# Mutations in a 65-residue minibinder against a Pseudomonadales aldolase

Target, 2,4-dihydroxyhept-2-ene-1,7-dioic acid aldolase (possibly a single domain): MRPRRKPVQPRARRCASKEASLKASPEHGSEFLTLAANTTVVTENPSRLINRLCKHWGHKFPVRHDEREGEIQLGIGHCRLAVVEAGLEVSVAGESAEQLQQLQQVVADHLKRMASDEILDFSWRP

Starting binder: PPPFGFSPATQALLARLERRYLSPDAPEYPRRQYALRAFLVMVADIDREDRAEEEEEERRRGRGQ

Predicted complex (target, then binder):
Amino acid sequence: MRPRRKPVQPRARRCASKEASLKASPEHGSEFLTLAANTTVVTENPSRLINRLCKHWGHKFPVRHDEREGEIQLGIGHCRLAVVEAGLEVSVAGESAEQLQQLQQVVADHLKRMASDEILDFSWRP
Amino acid sequence: PPPFGFSPATQALLARLERRYLSPDAPEYPRRQYALRAFLVMVADIDREDRAEEEEEERRRGRGQ
């Protein structure tokens, strides 16, 4: 039983390894490598924008979404969208300022195109 | 439909970026440059595919319908 000696008791700790996996997954970039920006976008159709953007990119990027929220893994970072009272909350996160800037621009440009006749205003803040 | 893979031109460009920036000894800065360039290339390919699909649908509706 090779692995056991030390780290041990890994069997009971298998449930804990699930938690450790979770900790490693969601946290490994958030403290030191992740920069974030957020904007609240006034829109009458936030659910439609979430659906359109997530379907547009879901062919090539990992996406999950429903009528109230969406999340897209874009390689250089991720984008989260959520319905809020004022419309749509958009959040992007990346590992560098350059990547974050590109996420901001690419996400905003796509949402503006998908909004058809609506004029969307983006005011990004940390 | 499950489109997967990028156009051949985009695949070739991604492969070229990979060779240039993702050597085993590459510093972290070239890896960030690869990721950024690859992201922009992929986004552009998806946009072109979507536009071509929209034009094809308009052609079917506007001319045949």

The target site combined a hydrophobic patch (W57, F61, L74, I76, V106) with polar residues (H56, K60, E98, Q102, H110, R113). The starting binder met it mainly through helix 2, with a loop near the N terminus also reaching target K60. Each design was made from the running best, initially the starting binder, and compared with it. All structures and binding effects were computed, and experiments would be needed to confirm them.

1. Carrying L40F/D45L/E49M, the binder was predicted to bind far more weakly than the running best. Binder E49 had formed a salt bridge with target K60, while binder D45 had grazed that lysine and L40 had grazed target Q102 and V106. The mutant could not be placed reliably. Removing two carboxylates beside a lysine plausibly cost electrostatic attraction, although the bulkier F40 may also have contributed.

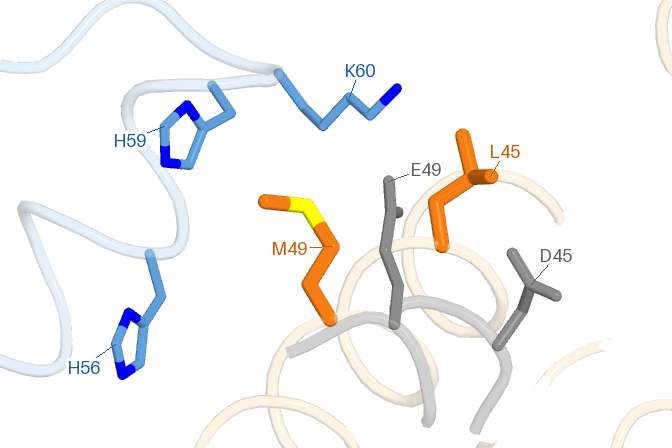
Binder E49M and D45L near target H56, H59 and K60, with old side chains in gray, new ones in orange and target residues in blue. Throughout, dashed lines are the polar contacts of just the one model drawn; the discussion ignores those that don't recur across predictions.

2. The computed binding verdict on F39Y/I46Y/D47H was a sharp decline. Binder F39 had rested against target F61, L74, I76 and V106, and binder I46 against target H56, W57, K60 and F61. Binder D47 had hydrogen-bonded to target H56 and H110 and paired with R113. No dependable complex emerged. A hydroxyl in the hydrophobic patch, crowding at position 46 and the lost negative charge were all possible causes.

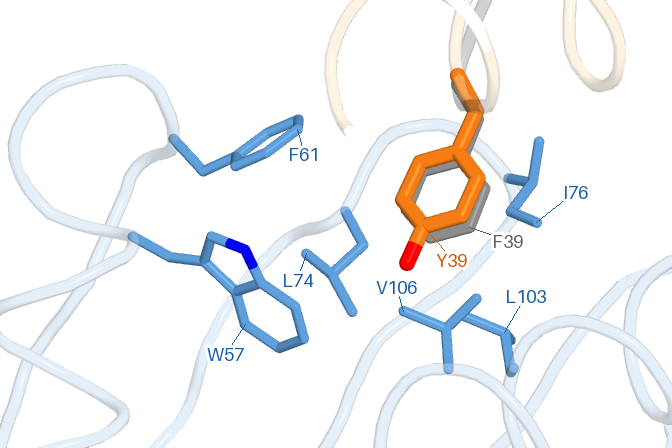
Binder F39Y, overlaid on the earlier pose, among target W57, F61, L74, I76, L103 and V106.

3. In the models, Y34F/R37Y/D50S appeared neutral for binding, and the mutations were not kept. Binder positions 34 and 37 made no lasting target contact before or after. Binder D50 had lain against target H56 and hydrogen-bonded to it, whereas S50 only brushed it; binder F39 additionally reached target L103. The result suggested that the hydrogen bond from position 50 was dispensable.

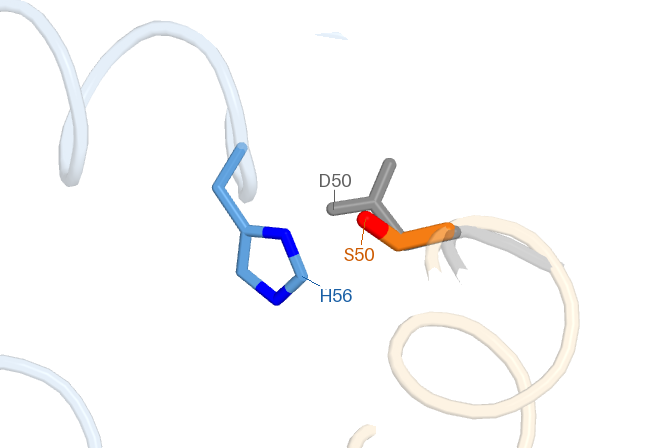
Binder D50S beside target H56.

4. With P3E/D47Y/D50L, the binder was expected to be much weaker than the running best. Binder P3 had made only glancing contact with target K60, but D47 and D50 had both hydrogen-bonded to target H56. The new binding mode was uncertain. Tyrosine could not reproduce the salt bridge from binder D47 to target R113, making it a likely, though unisolated, source of the decline.

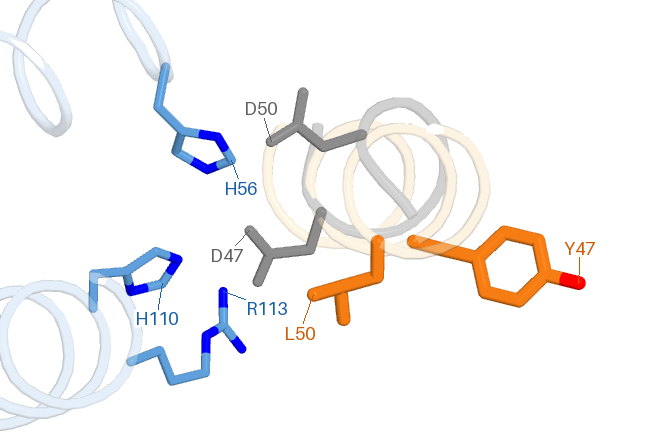
Binder D47Y and D50L, overlaid on the earlier pose, with target H56, H110 and R113.

5. For M42L/I46L/D50E, the predicted verdict was much worse binding. Binder L42 kept the contact with target F61 and added K60, binder L46 met the same residues as isoleucine had, and E50 still hydrogen-bonded to target H56. Binder L36 also gained contact with target I76. However, binder D47 lost its hydrogen bond to target H56, and binder E49 its salt bridge to target K60. Modest changes in side-chain shape and length thus seemed able to disturb neighboring polar interactions.

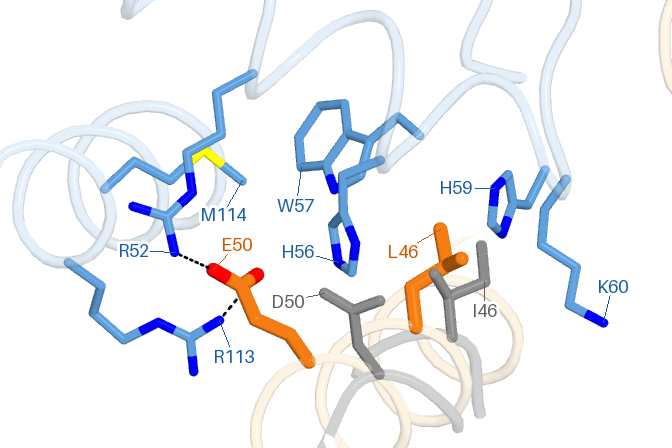
Binder I46L and D50E with target residues including H56, W57, K60 and R113.

6. By calculation, A35P/L40Y/D50N appeared to compromise binding severely. Binder A35 had lightly touched target I76 and Q99, L40 had skimmed target Q102 and V106, and D50 had hydrogen-bonded to target H56. The mutant had no trustworthy placement. Proline, which lacks a backbone amide hydrogen, may have distorted helix 2 beside the interface, but its effect could not be separated from the other two.

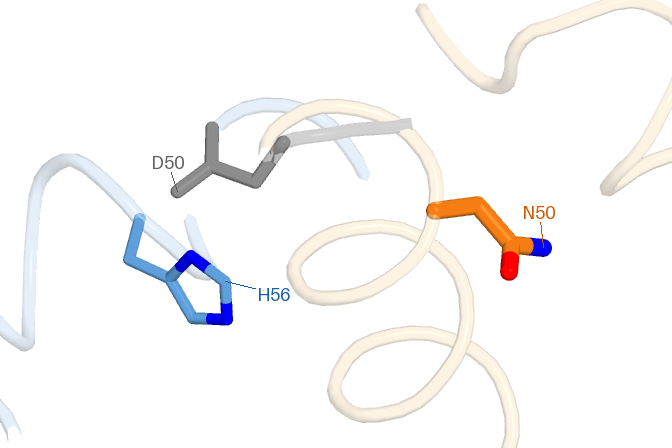
Binder D50N, overlaid on the earlier pose, beside target H56.

7. Carrying F6Y/G64A, the binder was predicted to bind more strongly, and it became the running best. Binder Y6 lay against target K60 as phenylalanine had, and position 64 stayed out of steady contact. Elsewhere, binder R32 gained contact with target S96, and binder F39 with target L103. Tyrosine preserved an aromatic face for the lysine's aliphatic chain, and alanine favors helices more than glycine does, so either mutation could have helped.

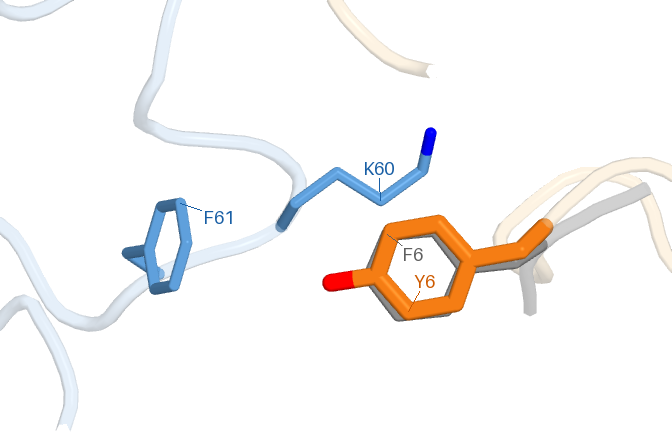
Binder F6Y near target K60 and F61.

8. The modelled verdict on L36P/I46G/R51E was a large loss of binding. Binder L36 had leaned on target E98 and Q102, and I46 had nestled among target H56, W57, K60 and F61, while R51 had no persistent partner in the running best. The mutant's position on the target was unresolved. Proline and glycine both tend to destabilize helices, and here they probably removed useful hydrophobic packing as well.

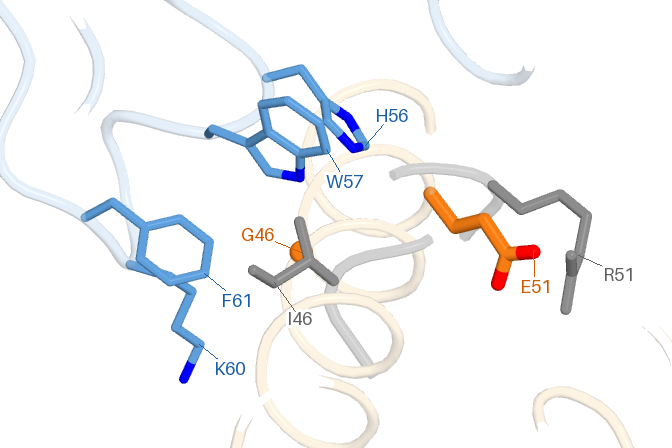
Binder I46G and R51E with target H56, W57, K60 and F61.

9. According to the prediction, Y29E/D50A/E58R appeared to boost binding, and all three mutations were carried forward. Binder D50, by then resting on target H56 without a hydrogen bond, gave way to an alanine that scarcely reached it. Positions 29 and 58 had no regular target contact in either form. The contacts did not explain the gain, although alanine may have steadied helix 2.

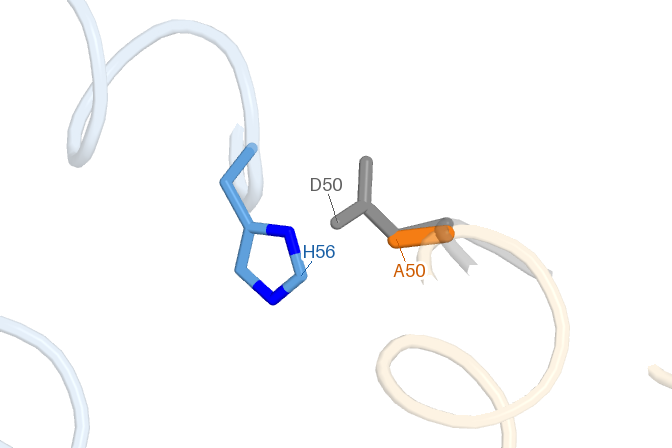
Binder D50A beside target H56.

10. With Y6D/R32T/D47N, the binder was expected to bind far less well than the running best. Binder Y6 had contacted target K60, R32 had contacted target S96, and D47 had engaged target H56, H110 and R113. No reliable arrangement was found for the mutant. Asparagine resembles aspartate in size but lacks the charge to pair with arginine; that loss, or the smaller side chains at 6 and 32, may have been responsible.

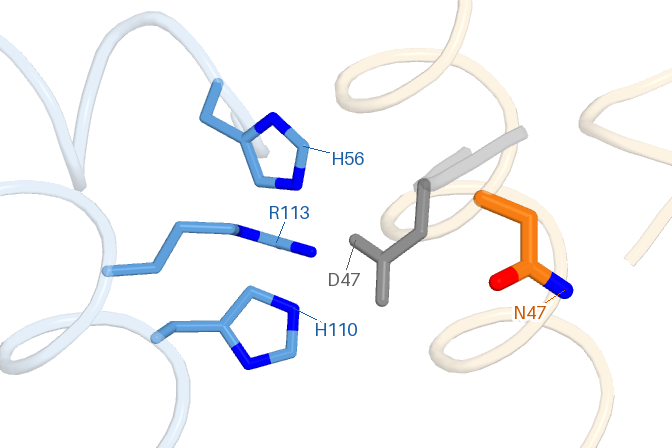
Binder D47N, overlaid on the earlier pose, with target H56, H110 and R113.

11. For F39L/I46V/A50G, the computed verdict was greatly worsened binding. Each mutation shrank a binder residue: F39 on the hydrophobic patch, I46 against target H56, W57, K60 and F61, and A50 at the edge of target H56. The new contacts could not be established with confidence. The smaller side chains probably underfilled the site, and glycine may have loosened the helix.

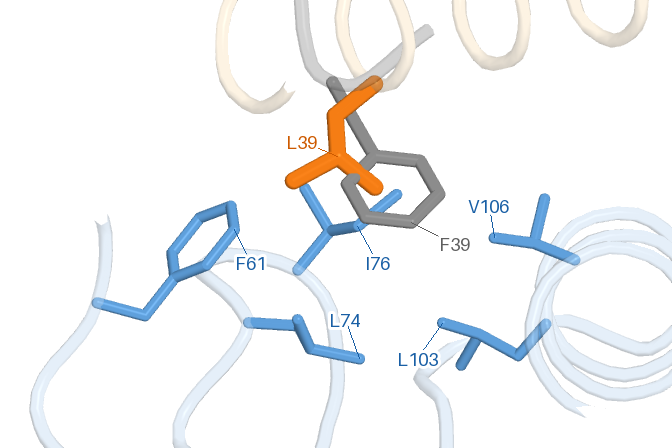
Binder F39L among target F61, L74, I76, L103 and V106.

12. In the models, F4E/E49Q/A50I appeared to impair binding badly. Binder E4 brushed target H59 and K60, where F4 had brushed only K60. Binder Q49 replaced the salt bridge to target K60 with a hydrogen bond, and I50 pressed against target H56. The binder shifted, and its D47 lost both the hydrogen bond to target H56 and its packing against H110. Weaker charge pairing and a branched side chain crowding H56 were both plausible causes.

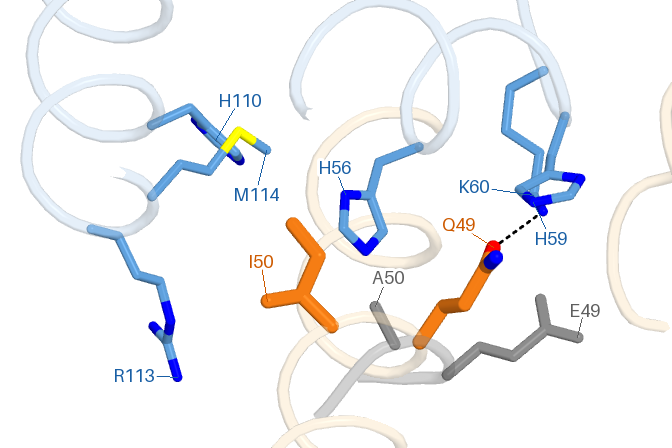
Binder A50I and E49Q with target residues including H56, K60, H110 and R113.

13. Carrying A15R/P30A/R48E, the binder was predicted to be stronger than the running best and replaced it. Binder position 15, in helix 1, and positions 30 and 48, in helix 2, had no sustained target contact before or after. The benefit was therefore presumably indirect, perhaps from replacing a helical proline or from redistributing surface charge.

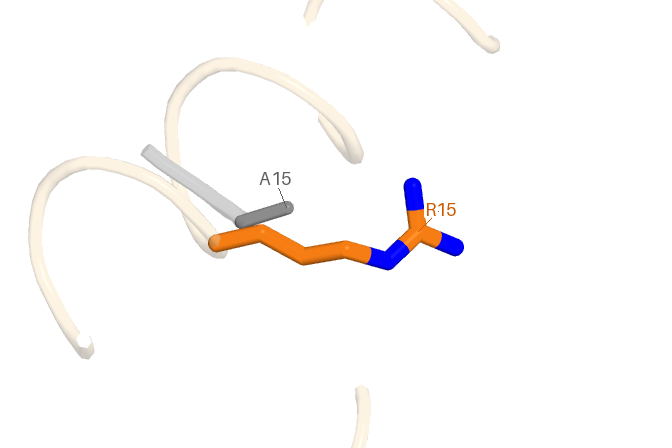
Binder A15R, with no target residue near enough to be drawn.

14. The predicted verdict on R32H/L36D/L40R was a steep fall in binding. Binder R32 had by then formed a backbone hydrogen bond with target Q99, L36 had lain against target E98 and Q102, and L40 against Q102. The mutant adopted no well-defined pose. Aspartate at 36 may have been repelled by target E98, and both leucines may have suited the aliphatic parts of these polar target residues better than charged replacements did.

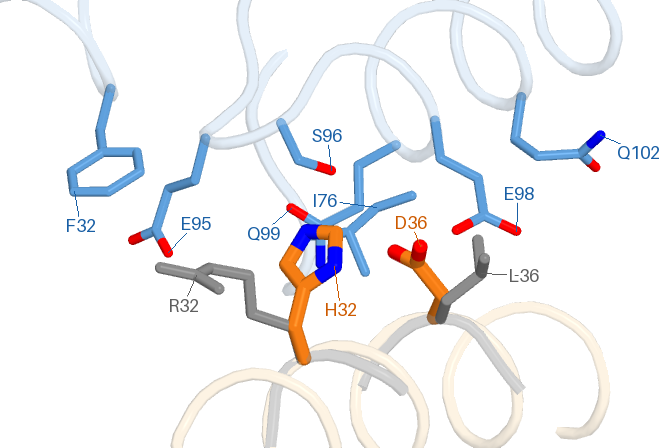
Binder L36D and R32H, overlaid on the earlier pose, with target residues including S96, E98, Q99 and Q102.

15. By calculation, V41A/R61T/R63L appeared to leave binding about level, and the running best was retained. None of these helix 2 positions consistently touched the target with either side chain, which probably accounted for their tolerance.

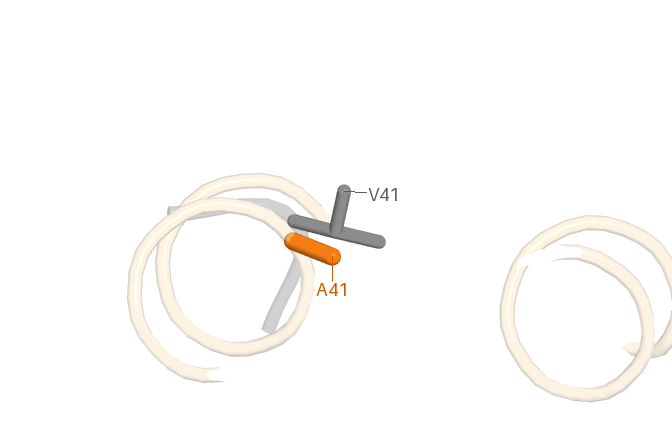
Binder V41A, with no target residue within drawing distance.

16. With F39L/D47G, the binder was expected to bind much more weakly than the running best. It took up a different pose, in which binder L39 still met target F61, L74, I76 and V106 but exchanged L103 for W57. Binder G47 merely grazed target R113, and the salt bridge and the hydrogen bonds to target H56 and H110 were gone. Losing this polar network was a likely cause, although the missing aromatic ring could also have mattered.

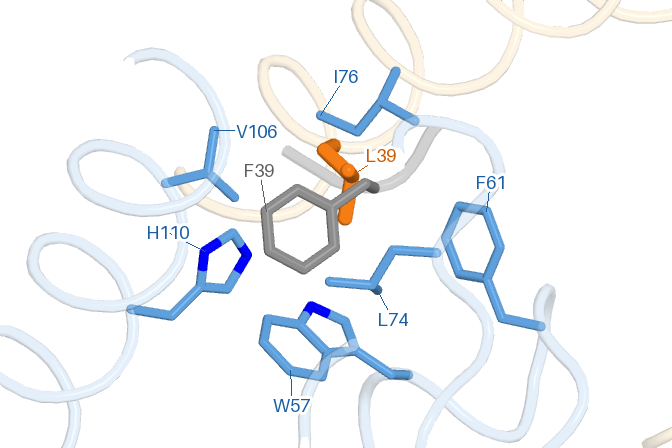
Binder F39L, with the old binder overlaid on the new pose, among target W57, F61, L74, I76, V106 and H110.

The best overall was design 13, which carried F6Y/A15R/Y29E/P30A/R48E/D50A/E58R/G64A. It was predicted to bind far better than the starting binder, and its interface was modelled with confidence.

Final binder: PPPFGYSPATQALLRRLERRYLSPDAPEEARRQYALRAFLVMVADIDEEARAEEEEERRRRGRAQ

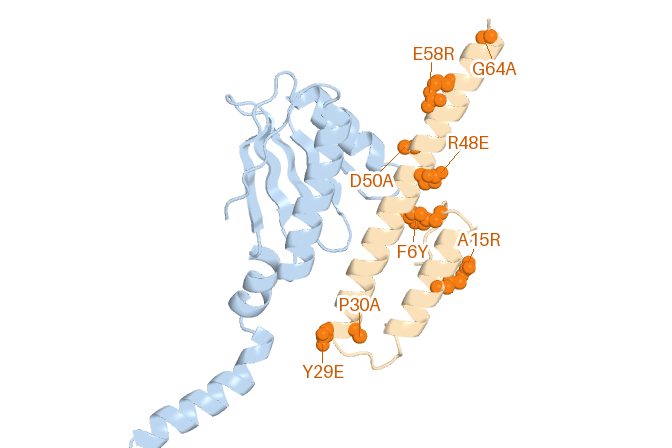
The final complex, with the target in pale blue, the binder in pale orange and side chains that differ from the start as orange spheres.

Overall, the predictions favored a hydrophobic face on binder helix 2: phenylalanine at 39 against target F61, L74, I76, L103 and V106, and isoleucine at 46 against target H56, W57, K60 and F61. Binder M42 and V43 supported these, on target F61 and V106 respectively. They also favored two acidic binder residues, D47 for target H56, H110 and R113, and E49 for target K60. At the margins, the binder's aromatic Y6 met target K60, leucines 36 and 40 met target Q102, and R32 and Q33 made hydrogen bonds with target Q99 and E98 respectively.

Because mutations always came in groups, preferences at single positions remained inferences. Predicted binding fell in every design that altered binder L36, F39, L40, I46, D47 or E49, even conservatively, and these included all that put proline or glycine into helix 2. Alanine or serine was tolerated at 50. The predictions thus favored preserving the hydrophobic face and its acidic partners, keeping an aromatic residue at 6, and seeking gains at the periphery or away from the interface, where each improved design had introduced a helix-favoring alanine.